Side-chain substitutions in a minibinder against a Pseudomonas cupin

The target, a Pseudomonas cupin superfamily protein or possibly one domain of it: MLHSIKQGITLDELELSGTLEDIGVEMLDGDNAMFALTTFATEDESVSAGYFGVRRSRFRLPYTFHEQAVVTLGEVKITNEATGETAHYKAGDAFFVASGTATLWEVVSDCFTKHYLAVD

The starting design, a minibinder of 92 residues: MLLEFLDRVDARLTEHGSNELALKQAKRAMRNIYRIALKQLKEGAFTMSKEEFVELFEKFFPGIDTGKISKLLDELYEILKEMMKKEEEAAQ

Predicted structure:
């Protein structure tokens, strides 16, 4: 299958999927609503891809999987909490997070969406 | 047998109302636990206690309150035990 990643995809185009706390996220500030749409998964889901979306918020996300993502809407600052290093990503930028990384997310736009590839 | 295990886990998680991403996280934890349990079995016997199972679940799903889902974890542990019995029988 071939999936064209849509720049500018909005939260309205994704499905409301509970809250960030439902996946073990520690909320620090802002809106905890979580939006998602799966675009691919292997049968055992050890490899998956999809869209993920949130509103303006600050939260801690401990990664237990490898993730490559491209920002499709909005802006985020992501801090590697082990090193203190912060990077700023906006629509069109991509990033990678290795499993075992403790991150601080700071969504600084009203809405944020990304497309990800997650690998166990 | 991993896929049968995950199908059973998925059914229980769905009955408890897990959302798509929470279900995915829980299944990731259970995939890792299954691999550990199968290694124990191949090295001699399945020895994972309920307490060890919960500790591993917390490791692979950090931030979840396992006390609030204690009954669900009991059920998932029972599925794991049943699957390890099937794995053992298949290996004989």
């Amino acid at each position: 299958m071939l999936h064209s990643i849509k720049q500018g995809i909005t939260l309205d185009e994704l499905e409301l999927s509970g809250t960030l706390e439902d996946i073990g996220v520690e909320m620090l500030d802002g809106d905890n609503a979580m939006f998602a749409l799966t675009t691919f998964a292997t049968e055992d889901e050890s490899v998956s891809a999809g869209y993920f979306g949130v509103r303006r918020s600050r939260f801690r996300l401990p990664y237990t999987f490898h993730e490559q993502a491209v920002v499709t809407l909005g802006e985020v600052k992501i801090t590697n909490e082990a090193t203190g290093e912060t990077a700023h990503y906006k629509a069109g930028d991509a990033f990678f997070v290795a499993s075992g990384t403790a991150t601080l997310w700071e969504v600084v736009s009203d809405c944020f969406t990304k497309h990800y590839l997650a690998v166990d | 047998m991993l896929l049968e295990f995950l199908d059973r886990v998925d059914a229980r998680l769905t009955e408890h109302g897990s959302n798509e991403l929470a279900l995915k996280q829980a299944k990731r934890a259970m995939r890792n636990i299954y691999r550990i349990a199968l290694k124990q079995l191949k090295e001699g016997a399945f020895t994972m206690s309920k307490e060890e199972f919960v500790e591993l679940f917390e490791k692979f799903f950090p931030g979840i309150d396992t006390g609030k889902i204690s009954k669900l974890l009991d059920e998932l542990y029972e599925i794991l035990k049943e699957m390890m019995k099937k794995e053992e029988e298949a290996a004989q």

The site combined an acidic region (target E43, D44, E45 and D120) with hydrophobic surfaces (target I23, M34, A36, F52 and F65). The binder presented mainly its second helix, supported by the first helix and by loop residues. All structures and binding outcomes here were computed, and none was measured. Each mutant was built on the best design so far, called the working design, and compared with it.

The first mutant combined R31Q and K59Q. Binder R31, in helix 2, hydrogen-bonded to the backbone of target D44 and E45 and formed a salt bridge with D120; binder K59, in helix 3, grazed target T64. The mutant was predicted to bind far worse and was discarded. It had no reliable pose, but losing a positive charge beside acidic residues seemed the likeliest cause.

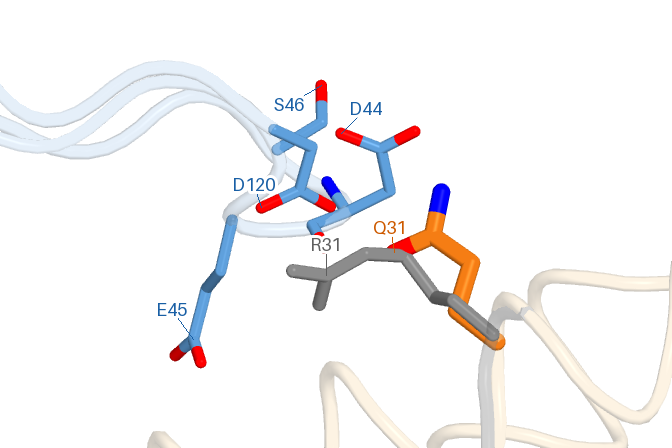
R31Q laid onto the earlier pose, with the old side chain gray, the new one orange and target D44, E45, S46 and D120 blue. Only one of the repeated predictions is pictured each time, with dashes for its possible hydrogen bonds; the text counts only contacts that most of the models share.

Next came L3H, E20L and R28H. Binder L3, in helix 1, lay against target E43 and D44. In helix 2, E20 hydrogen-bonded to target T38, while R28 rested on target F65 and paired with D120. The substitutions were predicted to weaken binding greatly. No dependable placement emerged; the arginine's salt bridge was a plausible loss, though its effect was not isolated.

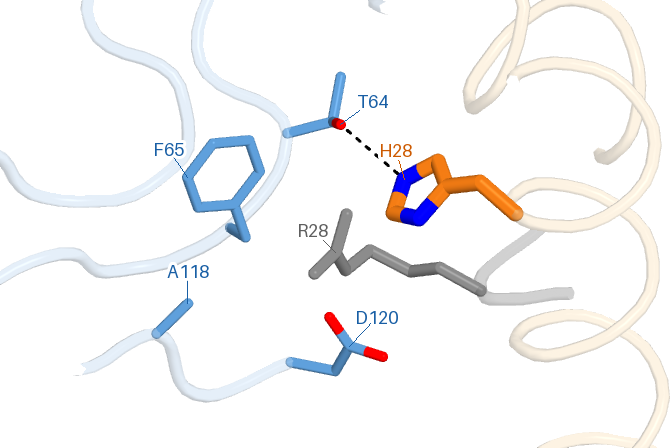
R28H near target T64, F65, A118 and D120.

F61I and G63S altered the loop after helix 3, where F61 contacted target I23 and G63 brushed target G24. This pair underperformed badly in silico and left the pose uncertain. Isoleucine may have fitted less well than the flat ring, or serine may have restricted the loop.

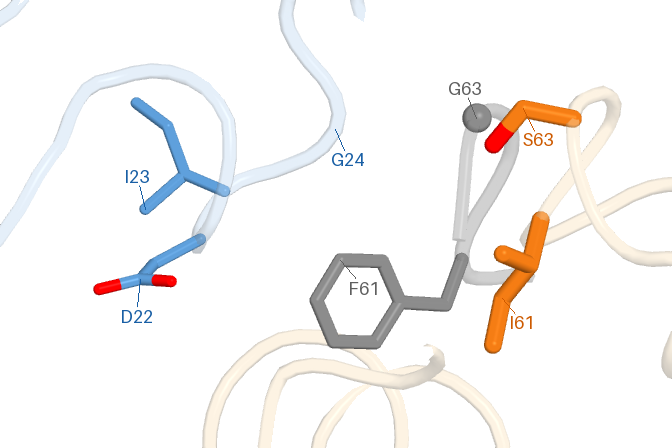
F61I and G63S beside target D22, I23 and G24.

L21M and K24L both lay in helix 2. Binder L21 sat against target M34, A36 and F52, and binder K24 hydrogen-bonded to target S48 and Y116. The mutant was predicted to bind better and became the working design. M21 touched target M34 and A36, L24 leaned on target E45, and binder R35 gained a salt bridge to target D120. Flexible methionine may have suited the hydrophobic patch, but neither substitution could be credited alone.

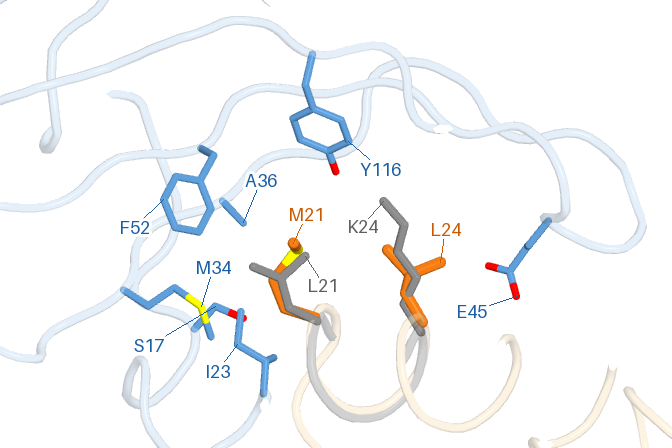
L21M and K24L with target M34, A36, E45, F52 and Y116.

L24K was then paired with R31H. Binder L24 touched target E45, while R31 engaged the target's acidic loop and D120. Predicted binding was far worse. K24 regained its hydrogen bonds to target S48 and Y116, but H31 merely rested on target D44, and binder R35 lost its salt bridge. Histidine, shorter and mostly neutral, probably could not replace arginine.

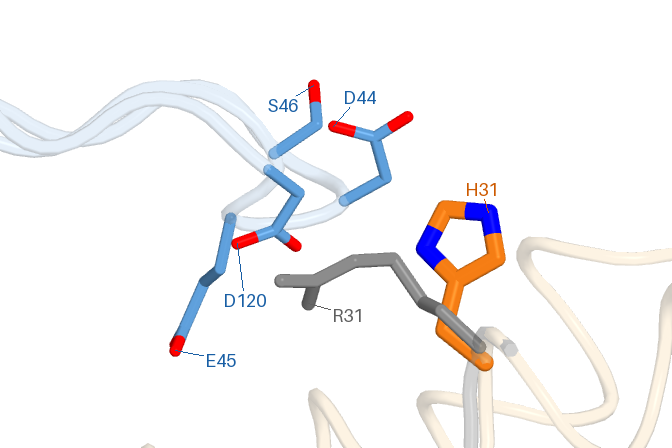
R31H beside target D44, E45, S46 and D120.

R31E and F61H changed that same arginine and the binder ring lying on target I23. They were expected to hurt severely. The complex could not be modelled with confidence. Glutamate presumably repelled the acidic region, while histidine offered a more polar partner to a hydrophobic side chain.

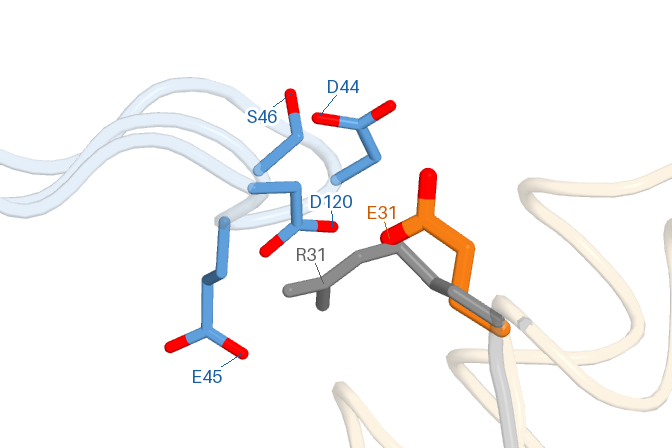
R31E laid onto the earlier pose, near target D44, E45, S46 and D120.

Another mutant carried L41S and F61M. Binder L41, in helix 2, had no persistent target contact, whereas F61 met target I23. It underperformed by a wide margin in silico. M61 only skimmed target D22, suggesting that the ring mattered, although S41, still without steady contact, might have destabilized the binder itself.

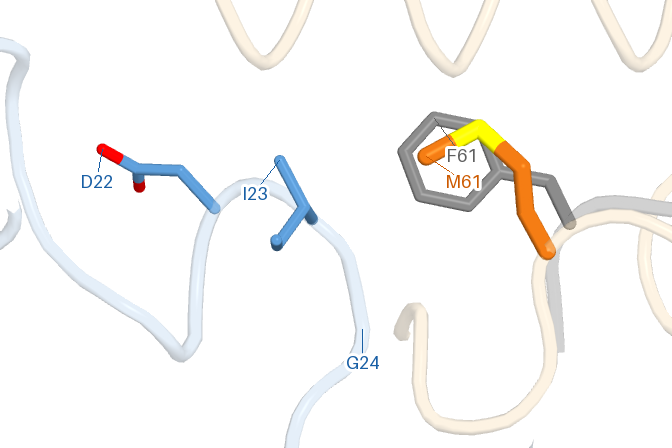
F61M near target D22, I23 and G24.

L6V and F60L shortened side chains in helices 1 and 3. L6 contacted target D44, and F60 lightly touched target T64. The pair was predicted to weaken binding. Both contacts survived, but binder N19 lost its hydrogen bond to the backbone of target S17, and binder L24 left target E45. The smaller residues may have shifted how the binder sat.

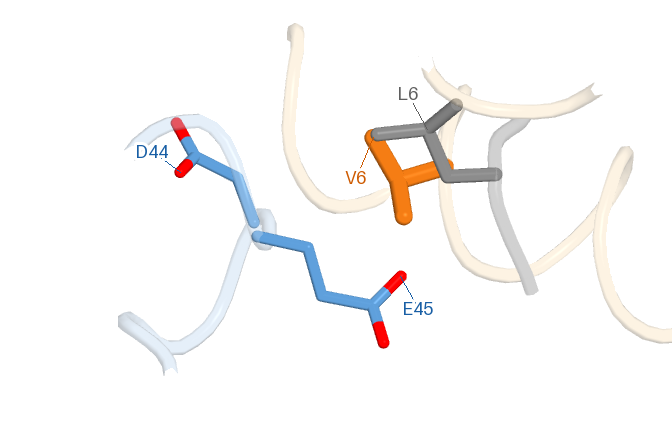
L6V beside target D44 and E45.

E20Q and P62T followed. Binder E20 bonded to target T38 near the like-charged target E15, and the binder's loop residue P62 nestled against target P62 and T64. This mutant was predicted to bind much worse. Q20 hydrogen-bonded to target E15 and T38, a seemingly favorable change, but binder T62 lost contact with target T64. Removing proline's rigid ring was therefore the likelier problem.

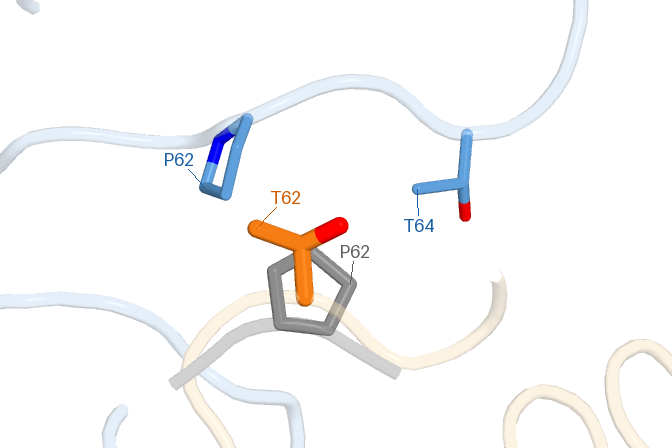
Binder P62T against target P62 and T64.

R35N and P62N replaced the helix 2 arginine paired with target D120 and the same binder proline. Together they were expected to hurt greatly. N35 made no lasting contact, N62 retained only target P62, and binder R31 lost its bond to the backbone of target E45. Either substitution could have contributed.

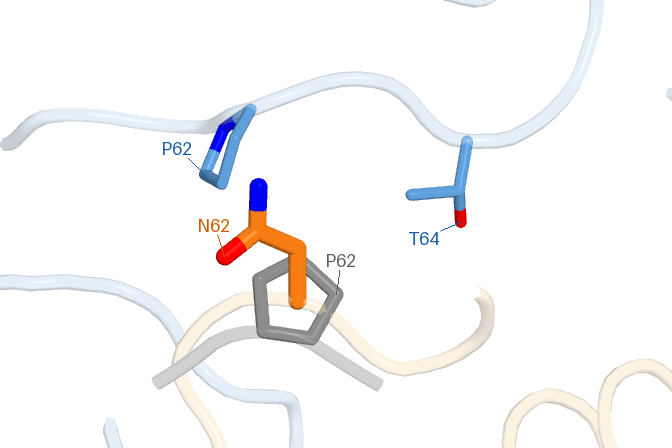
Binder P62N against target P62 and T64.

N19Y came with L24H. Binder N19, in the loop before helix 2, hydrogen-bonded to target D22 and the S17 backbone; binder L24 touched target E45. The mutant underperformed heavily in silico. Y19 lay on target S17 and G18 without those bonds, H24 still touched E45, and binder R35 lost its salt bridge. Bulky tyrosine may have been a poor exchange for a compact polar group.

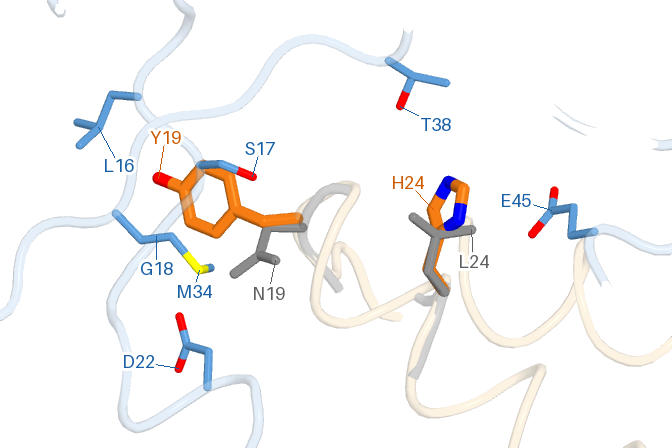
N19Y and L24H with target S17, G18, D22 and E45.

L6M and R31K changed the binder leucine on target D44 and the arginine linking the target's acidic loop to D120. Binding was predicted to weaken sharply. K31 kept the salt bridge and the bond to the D44 backbone, but not that to E45. M6 had no steady contact, and binder R35 lost its salt bridge. Charge alone seemed unable to replace arginine's branched hydrogen-bonding group, though L6M could have shared the blame.

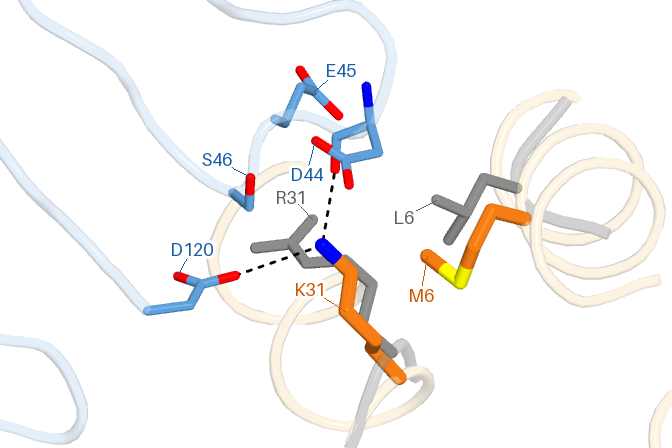
R31K and L6M near target D44, E45, S46 and D120.

R28N and G63S were tried together. Binder R28 met target F65 and D120, and G63 grazed target G24. The mutant was predicted to bind far worse, with no trustworthy pose. Asparagine lacked arginine's reach and charge, a plausible explanation, but G63S had also appeared in an earlier poor mutant.

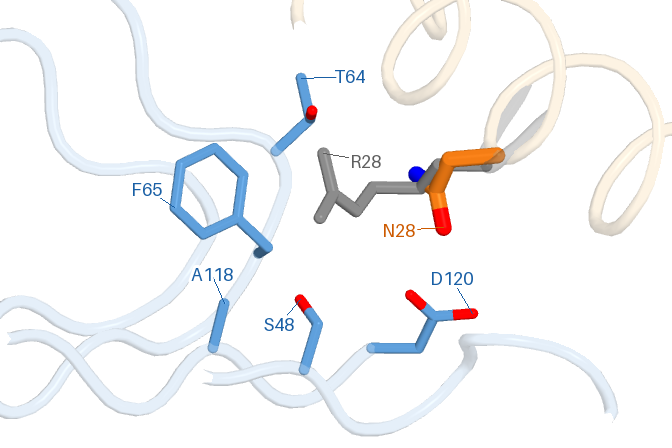
R28N laid onto the earlier pose, near target S48, T64, F65, A118 and D120.

The working design, still the start plus L21M and K24L, next received L24K and Q25F. In helix 2, L24 touched target E45 and Q25 hydrogen-bonded to target T64. The mutant outperformed it in silico and took its place. K24 again bonded to target S48 and Y116, and F25 settled against target I23 and F65, although binder N19 lost its bond to target S17. The added hydrophobic packing probably helped, perhaps together with the restored lysine.

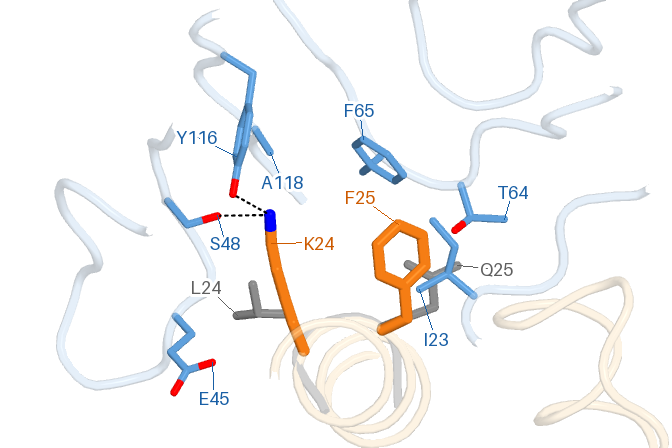
L24K and Q25F with target I23, E45, S48, T64, F65 and Y116.

K27M, F61W and P62R were then combined. Binder K27, in helix 2, formed a salt bridge with target E45, F61 touched target I23, and binder P62 met target P62 and T64. The set was expected to hurt badly. No convincing pose was found, so lost charge pairing could not be distinguished from crowding or distortion of the loop.

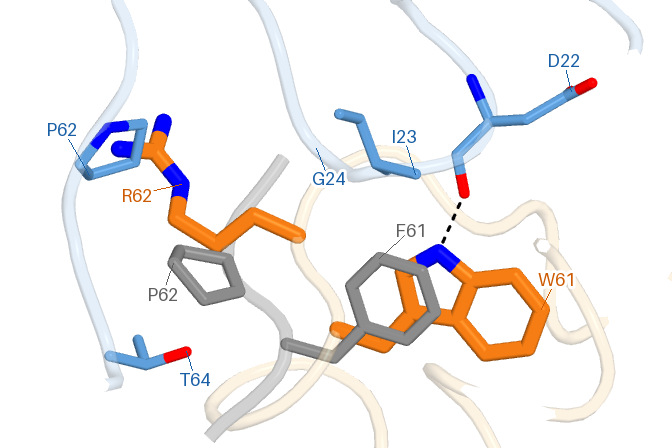
Binder P62R and F61W near target D22, I23, G24, P62 and T64.

Another combination was L2S, L23K and F60W. Binder L2, near the N terminus, brushed target D44; L23, in helix 2, had no stable target contact; and F60 by now made a backbone hydrogen bond to target T64. These substitutions were predicted to strengthen binding and were kept. W60 preserved that bond and also pressed against T64, while S2 and K23 made no steady contact. The larger ring was the most visible explanation, though it was never tested alone.

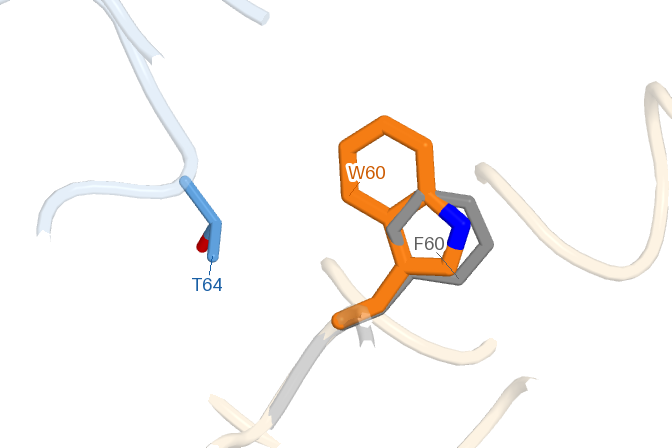
F60W beside target T64.

The best design overall carried L2S, L21M, L23K, Q25F and F60W, with K24 restored, and was predicted to bind far better than the start, through a confidently modelled interface.

Its sequence: MSLEFLDRVDARLTEHGSNEMAKKFAKRAMRNIYRIALKQLKEGAFTMSKEEFVELFEKWFPGIDTGKISKLLDELYEILKEMMKKEEEAAQ

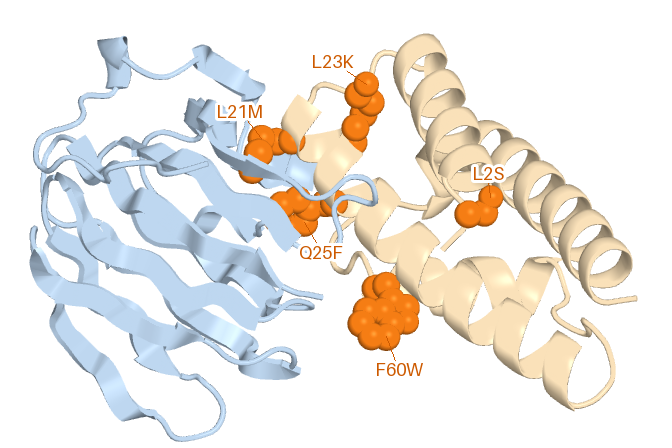
The final complex, with the target pale blue, the binder pale orange and side chains differing from the start as orange spheres.

Against this target, the predictions favored long basic side chains on binder helix 2: R31 for the backbone of target D44 and E45 and for D120, R28 for target F65 and D120, and K27 for target E45. They also favored hydrophobic packing, with M21 on target M34, A36 and F52, F25 on target I23 and F65, W60 on target T64, F61 on target I23, and binder P62 on target P62 and T64. Binder L3 and L6 lay along the acidic loop, while N19 and K24 supplied hydrogen bonds, though position 24 also accommodated leucine.

Because substitutions always came in groups, each preference remained an inference. The predictions argued against replacing binder R31, even with lysine, and against giving up R28, F61 or P62. More tentatively, they discouraged changing L6, enlarging N19 or putting serine in place of G63.